The target is the peptidase C39 domain of the Escherichia coli alpha-hemolysin translocation ATP-binding protein HlyB.

Target sequence: SCHKIDYGLYALEILAQYHNVSVNPEEIKHRFDTDGTGLGLTSWLLAAKSLELKVKQVKKTIDRLNFIFLPALVWREDGRHFILTKISKEVNRYLIFDLEQRNPRVLEQSEFEALYQGHIILI

Starting antibody Fv, with each chain numbered sequentially: VH: QVQLVQSGAEVKKPGASVKVSCKASGYKFTEYFSHWVRQAPGQGLEWMGRIYPKSGNTKYAPRLQDRVTMTRDTSTSTVYMELSSLRSEDTAVYYCARQGRRSGMDYWGQGTTVTVSS VL: DVVMTQSPLSLPVTLGQPASISCKSSQSLVYYFAFINLHWFQQRPGQSPRRLIYKVDNRASGVPDRFSGSGSGTDFTLKISRVEAEDVGVYYCMQQFGGTATFGQGTRLEIK

In silico complex, binder last:
Amino acid sequence: SCHKIDYGLYALEILAQYHNVSVNPEEIKHRFDTDGTGLGLTSWLLAAKSLELKVKQVKKTIDRLNFIFLPALVWREDGRHFILTKISKEVNRYLIFDLEQRNPRVLEQSEFEALYQGHIILI
Amino acid sequence: QVQLVQSGAEVKKPGASVKVSCKASGYKFTEYFSHWVRQAPGQGLEWMGRIYPKSGNTKYAPRLQDRVTMTRDTSTSTVYMELSSLRSEDTAVYYCARQGRRSGMDYWGQGTTVTVSS
Amino acid sequence: DVVMTQSPLSLPVTLGQPASISCKSSQSLVYYFAFINLHWFQQRPGQSPRRLIYKVDNRASGVPDRFSGSGSGTDFTLKISRVEAEDVGVYYCMQQFGGTATFGQGTRLEIK
Repeated sequence: SCHKIDYGLYALEILAQYHNVSVNPEEIKHRFDTDGTGLGLTSWLLAAKSLELKVKQVKKTIDRLNFIFLPALVWREDGRHFILTKISKEVNRYLIFDLEQRNPRVLEQSEFEALYQGHIILI
Repeated sequence: QVQLVQSGAEVKKPGASVKVSCKASGYKFTEYFSHWVRQAPGQGLEWMGRIYPKSGNTKYAPRLQDRVTMTRDTSTSTVYMELSSLRSEDTAVYYCARQGRRSGMDYWGQGTTVTVSS
Repeated sequence: DVVMTQSPLSLPVTLGQPASISCKSSQSLVYYFAFINLHWFQQRPGQSPRRLIYKVDNRASGVPDRFSGSGSGTDFTLKISRVEAEDVGVYYCMQQFGGTATFGQGTRLEIK
């Protein structure tokens, strides 16, 4: 059958592993995705806190991203979130982990601007 | 200020159990994993397991999971490691350690010597 | 089970000379966006271990810059650019995955 991928849940698995925290994705879905449509922002934050992760959602303009700790989760309204892993400010390049393609990508400034909506979760 | 203070040395006979305590201070105890690591005389470090104090959830090294129990008391900010059915090879210094935010054990207790002899 | 193998197990070094310690894992430690939970610890005689290097190449607070880490995949190295007397002790690598951890067997560094 056709199942929509919950990129928020996948990001949570990755970021938890980065911090050496194990995740049972089925348990997270049962506890926090009660309507089966994927984790919304509030449910994502609650799920992360239940896993011993310190998280904070913030609104940041792109010029302010050079001052945050990475990796961080870029939250998108359409659910196509991605993980920002590194910023190379000398060349205005953004290294991300693409949750849909399951690989790292390097984005140029204009590409990142097209995807970034101002919301990021610090972890 | 981060400090991990362990209980004193123990001498035990084979077949007995030992319970070592580790009192934490200087940080939010329930928000960090606590690990136990032991070191037999002249030997290397052996990871025994970990506990998350908020939930009490544990994970143990497979070699030890039938004999080790880790617990905590959040009201006293103390973690405990209990090892049962002691043998002479359990003679070791037992350390508690905190897992840091960047992973790895960033603060360690002073160690507790447990001697198992007949 | 991930097995961590260190070499050499004993490392006599002349003061002021470089030292290099190898740590090899039985499987790749590279995950997702290439992060690696591979850490190095120092245990001076009679003391508790202390963290030197975390996530391959990051020095912990208070660790001198003569210590450096490198590597990826299965092969990792701790280097001391100029060995000093206080560097005597045993050095351990450790990997973490899925909430568990595994130490290497240790490398004893001595001044000859």

All structures and outcomes here are computed predictions that have not been checked by measurement.

Light-chain Phe35 rests against target Gln17 and Tyr18. How does binding shift, if at all, with light-chain F35L?

Predicted binding shifts downward, so the starting design stays. The variant cannot be placed reliably on the target, but a flat ring may suit this stretch of helix better than a branched chain.

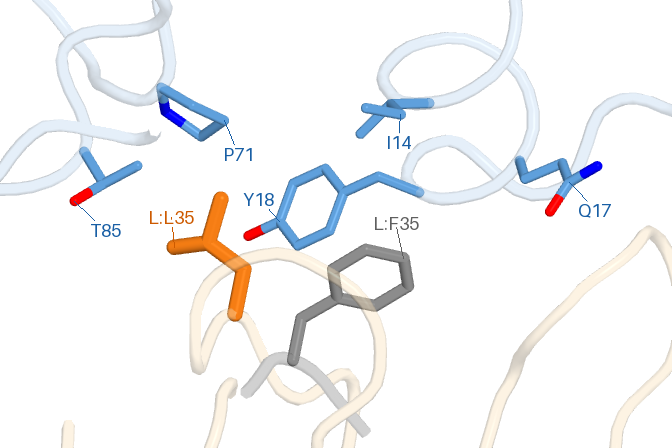
Light-chain F35L near target Gln17 and Tyr18, with the old side chain gray, the new one orange and target residues blue. In every panel, a dashed line is a polar contact in that particular model; only those that persist from model to model count as bonds in the text.

Heavy-chain Glu31 forms a salt bridge with target Lys54. How does heavy-chain E31W look for binding?

Poor; modelled binding deteriorates. Tryptophan lies against the same lysine, but that packing probably cannot repay the lost pairing of charges.

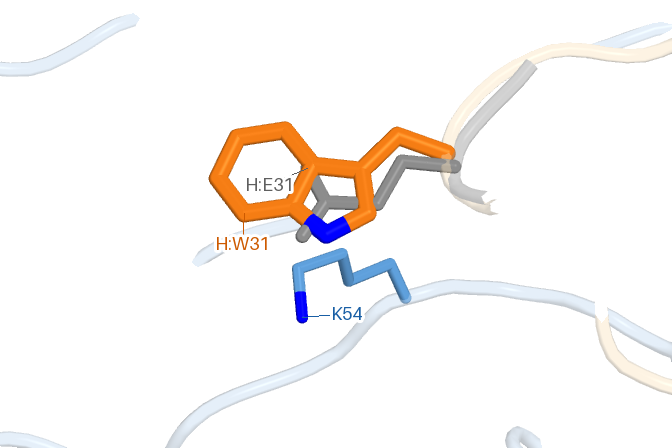
Heavy-chain E31W beside target Lys54, with the old binder laid onto the new pose.

Heavy-chain Phe33 touches target Val21, while heavy-chain Arg101 sits near the like charge of target Lys54. Should heavy-chain F33H+R101Q bind worse than the best design so far?

No, it is expected to bind about the same, and is not kept. His33 hydrogen-bonds to target Glu52, and Gln101 removes the like-charge pairing. Losses elsewhere, including the heavy-chain Glu31 salt bridge, may cancel these gains.

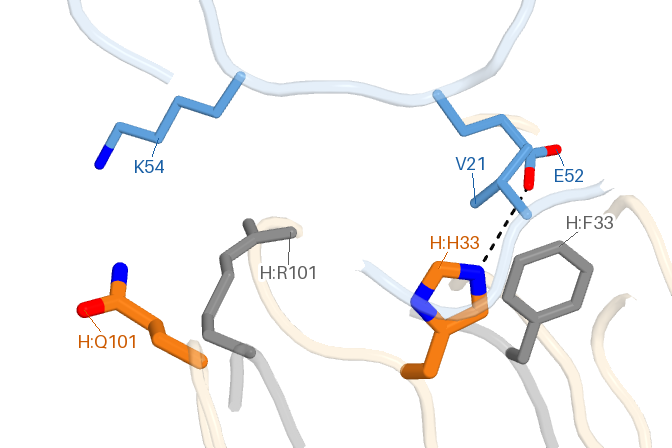
Heavy-chain F33H+R101Q with target Val21, Glu52 and Lys54.

In the light chain, Tyr32 covers target Tyr10, Ile14 and Gln17, Phe35 meets target Gln17 and Tyr18, and Thr100 grazes target Asn20. Does light-chain Y32F+F35L+T100H weaken the interaction?

Yes, the predicted interaction weakens greatly, and no dependable pose emerges to explain why. F35L is already unfavorable alone, but the effects of the other replacements cannot be separated.

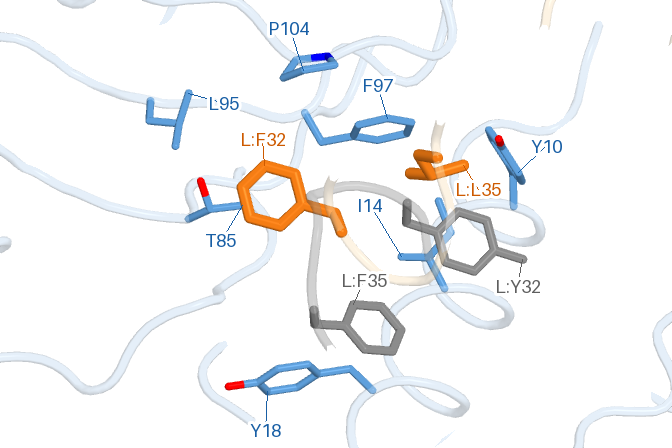
Light-chain Y32F+F35L near target Tyr10, Ile14 and Tyr18.

Light-chain Phe35 contacts target Gln17 and Tyr18, while light-chain Gln96 presses on target Asn20, which light-chain Gly98 just brushes. Is light-chain F35K+Q96N+G98Y harmful or helpful to the complex?

Very harmful, according to the prediction. The new contacts are uncertain, so ring loss at 35, shorter reach at 96 and crowding at 98 remain only possible causes.

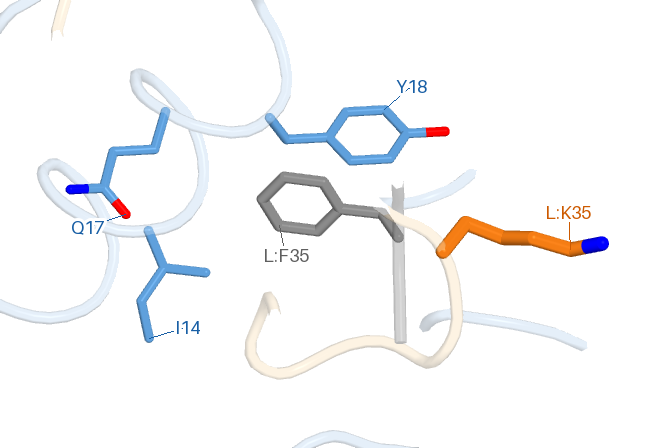
Light-chain F35K with target Ile14, Gln17 and Tyr18.

Light-chain Gln96 packs against target Asn20. Which way, if either, does light-chain Q96M move binding?

Predicted binding moves upward, making this the best design so far. Methionine keeps the contact, while heavy-chain Arg101 leaves target Lys54 and meets target Phe69. A flexible nonpolar side chain may cost less to bury here than an amide.

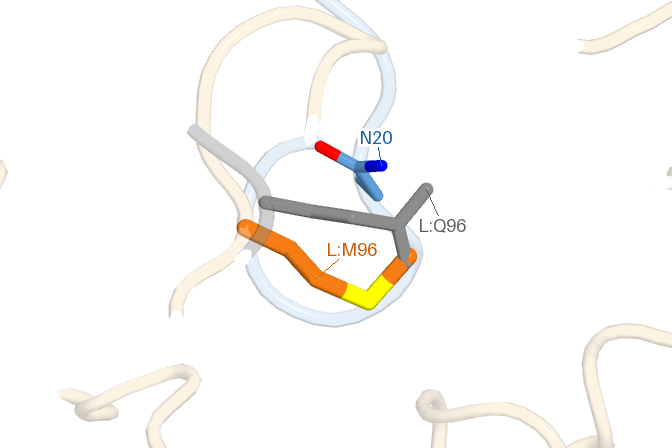
Light-chain Q96M beside target Asn20.

Heavy-chain Tyr52 leans on target Glu52, heavy-chain Gln99 hydrogen-bonds to the target His19 backbone, and light-chain Ala34 touches target Ile14. How does heavy-chain Y52S+Q99N + light-chain A34F look?

Promising: computed binding improves, and all three replacements carry forward. Phe34 spreads across target Ile14, Pro71, Ile83, Thr85 and Phe97. Ser52 hydrogen-bonds to target Glu52, while Asn99 has no consistent partner. Covering that largely hydrophobic patch plausibly helps, although no replacement is tested alone.

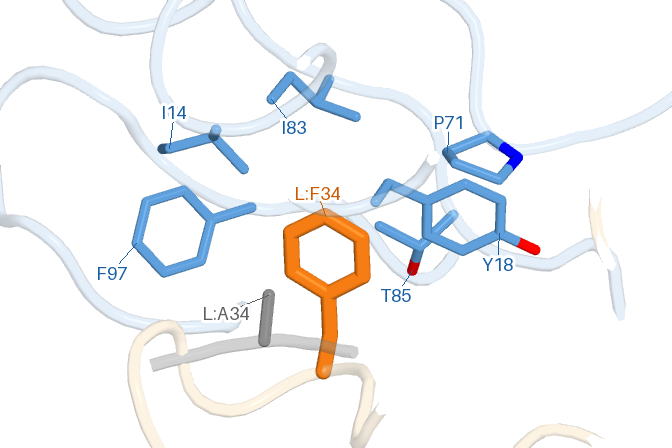
Light-chain A34F among target Ile14, Pro71, Ile83, Thr85 and Phe97, with the old binder laid onto the new pose.

Heavy-chain Phe33 now contacts target Val21 and Glu52, and light-chain Phe33 contacts target Phe97 and Pro104. Should heavy-chain F33V + light-chain F33D bind worse than the best design so far?

No, it is predicted to bind better, and both replacements stay. Val33 retains target Glu52, and Asp33 retains target Pro104. Heavy-chain Pro53 also reaches target Glu52, and heavy-chain Lys54 hydrogen-bonds to the target Lys49 backbone. Removing bulk may let their loop settle against the target.

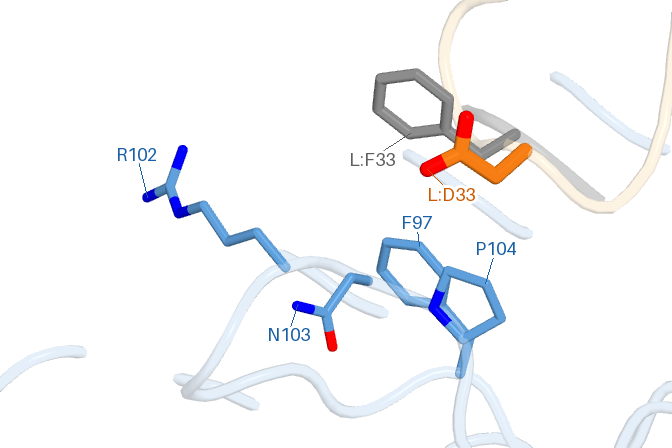
Light-chain F33D near target Phe97 and Pro104.

Heavy-chain Pro53 touches target Glu52. Heavy-chain Arg102 lies along target Tyr18 and His19, hydrogen-bonding to that tyrosine and the target Leu70 backbone. Does heavy-chain P53Y+R102V weaken the interaction?

Yes, slightly, in the model. Tyr53 hardly reaches target Glu52. Val102 still touches target Tyr18 and gains a backbone hydrogen bond to target Asn20, perhaps partly offsetting the loss of arginine's bonds.

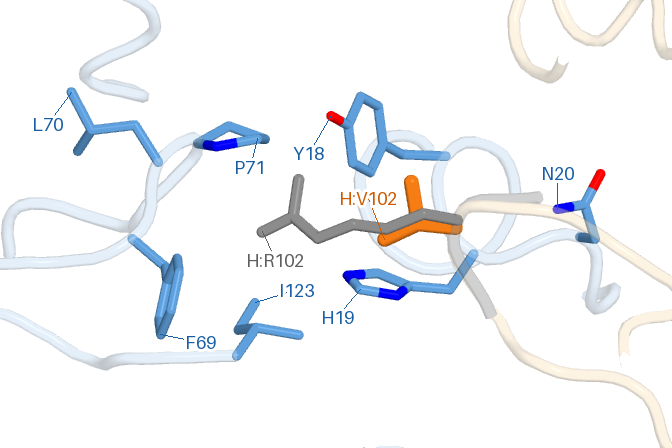
Heavy-chain R102V with target Tyr18, His19, Asn20 and Leu70.

Heavy-chain Arg102 and light-chain Phe35 both contact target Tyr18. Is heavy-chain R102P + light-chain F35L harmful or helpful?

Harmful to predicted binding. Both new residues preserve their predecessors' packing partners, but proline lacks the hydrogen bonds to target Tyr18 and Leu70. That loss may add to the cost of removing the Phe35 ring.

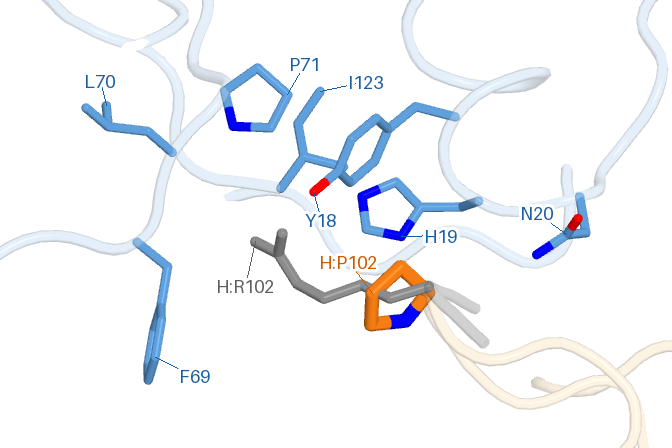
Heavy-chain R102P near target Tyr18, His19 and Leu70.

Light-chain Met96 sits against target Asn20, and its backbone hydrogen-bonds to target Gln17. How does binding shift, if at all, with light-chain M96Q?

Computed binding shifts downward. Glutamine keeps both contacts and adds a hydrogen bond to target Asn20, but heavy-chain Val33 and Pro53 lose target Glu52. An extra bond may not cover the cost of stripping water from an amide.

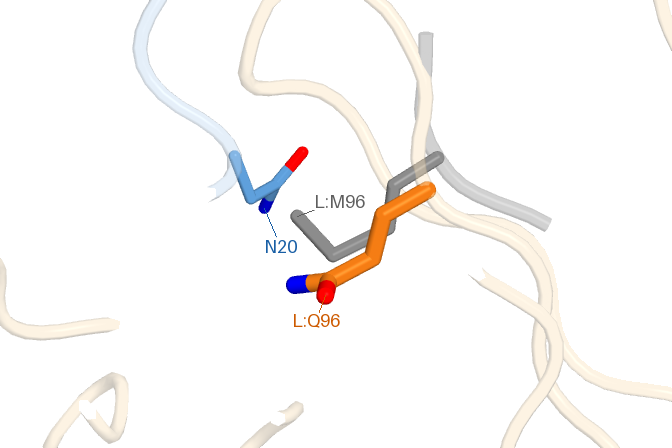
Light-chain M96Q beside target Asn20.

Heavy-chain Arg102 links target Tyr18, His19 and Leu70, and light-chain Asp33 touches target Pro104. How does heavy-chain R102W + light-chain D33T look for binding?

Poor; binding is expected to deteriorate. Thr33 keeps target Pro104, while Trp102 packs against target Tyr18 and Phe69 without arginine's hydrogen bonds. Aromatic bulk may be an inadequate substitute, though either replacement could be responsible.

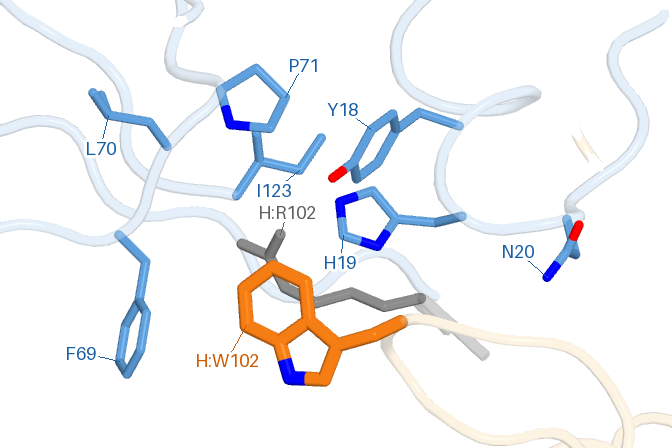
Heavy-chain R102W with target Tyr18, Phe69 and Leu70.

Light-chain Phe97 rests on target Gln17. Should light-chain F97W bind worse than the best design so far?

No, modelled binding improves, and the replacement is kept. Tryptophan retains the contact, and light-chain Phe34 gains target Tyr18, although light-chain Tyr32 and Met96 lose contacts with target Gln17. The broader ring probably covers that glutamine more effectively.

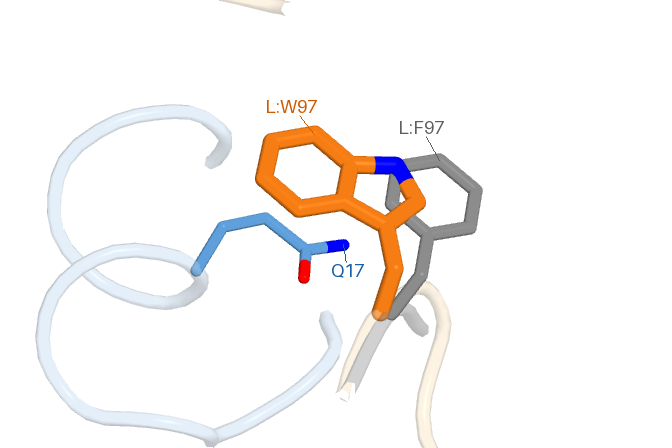
Light-chain F97W beside target Gln17.

Heavy-chain Asn57 skims target Glu27, and light-chain Asp33 contacts target Pro104. Does heavy-chain N57K + light-chain D33S weaken the interaction?

Yes, it weakens the predicted interaction. Ser33 keeps target Pro104, while Lys57 only brushes target Ser50 and Glu52. Heavy-chain Val33 and Pro53 lose their hold on that glutamate, which may contribute, though neither replacement can be singled out.

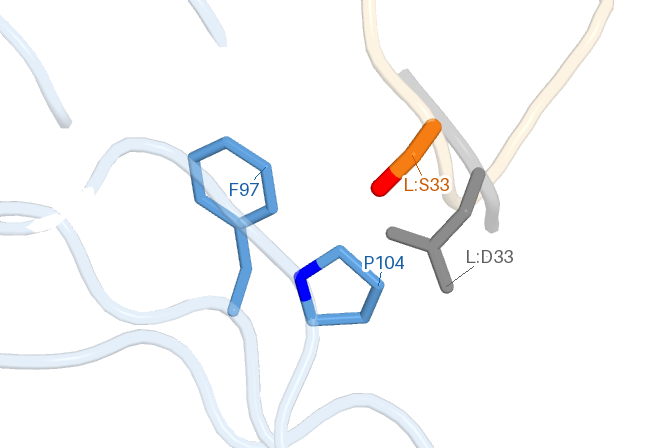
Light-chain D33S near target Phe97 and Pro104.

Heavy-chain Asn99 now hydrogen-bonds to the target backbone at His19 and Asn20, heavy-chain Arg102 bonds to target Tyr18 and Leu70, and light-chain Met96 touches target Asn20. Is heavy-chain N99S+R102P + light-chain M96N harmful or helpful?

Very harmful to computed binding. The binder changes position, Ser99 finds no lasting contact, and Pro102 and Asn96 offer only packing. The shorter side chains probably cannot sustain the hydrogen-bond network around target Tyr18 to Asn20.

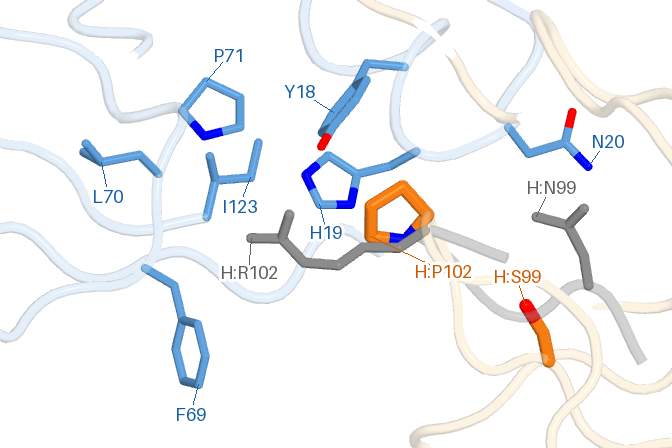
Heavy-chain N99S+R102P with target Tyr18, His19, Asn20 and Leu70.

Light-chain Lys55 lies against target Tyr18 and hydrogen-bonds to its backbone. Which way, if either, does light-chain K55R move binding?

Predicted binding moves downward. Arginine keeps those contacts and adds another hydrogen bond to the tyrosine, but the binder shifts, losing heavy-chain contacts with target Lys49 and Glu52 while forming others. The bulkier tip may force a less favorable overall fit.

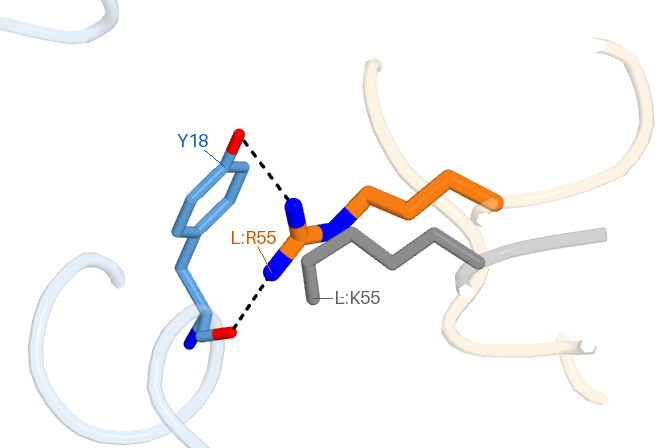
Light-chain K55R beside target Tyr18.

The best design overall carries heavy-chain F33V+Y52S+Q99N and light-chain F33D+A34F+Q96M+F97W. It has a confidently modelled interface and is predicted to bind far better than the start.

Final sequence: VH: QVQLVQSGAEVKKPGASVKVSCKASGYKFTEYVSHWVRQAPGQGLEWMGRISPKSGNTKYAPRLQDRVTMTRDTSTSTVYMELSSLRSEDTAVYYCARNGRRSGMDYWGQGTTVTVSS VL: DVVMTQSPLSLPVTLGQPASISCKSSQSLVYYDFFINLHWFQQRPGQSPRRLIYKVDNRASGVPDRFSGSGSGTDFTLKISRVEAEDVGVYYCMQMWGGTATFGQGTRLEIK

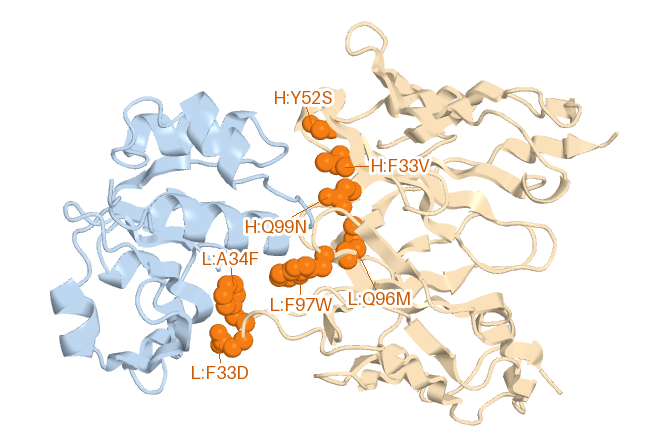
The whole final complex, with the target pale blue, the binder pale orange and side chains that differ from the start as orange spheres.

The predictions favor aromatic light-chain residues around the target helix bearing Ile14, Gln17 and Tyr18: phenylalanine at 35, tryptophan at 97 and, though never tested alone, phenylalanine at 34 over the adjoining hydrophobic patch. They also prefer light-chain Met96 to glutamine beside target Asn20, and light-chain Lys55 to arginine beside target Tyr18.

In the heavy chain, the favored design uses Asn99 and Arg102 to hydrogen-bond to the target backbone at His19, Asn20 and Leu70, and compact Val33, Ser52 and Pro53 to surround target Glu52. These preferences, like that for light-chain Asp33 beside target Pro104, rest on combined replacements and are less certain.

The predictions argue against removing the ring at light-chain 35, placing tryptophan at heavy-chain 31, giving up the polar reach of heavy-chain Arg102, or gaining a local hydrogen bond at the expense of the fit around target Glu52.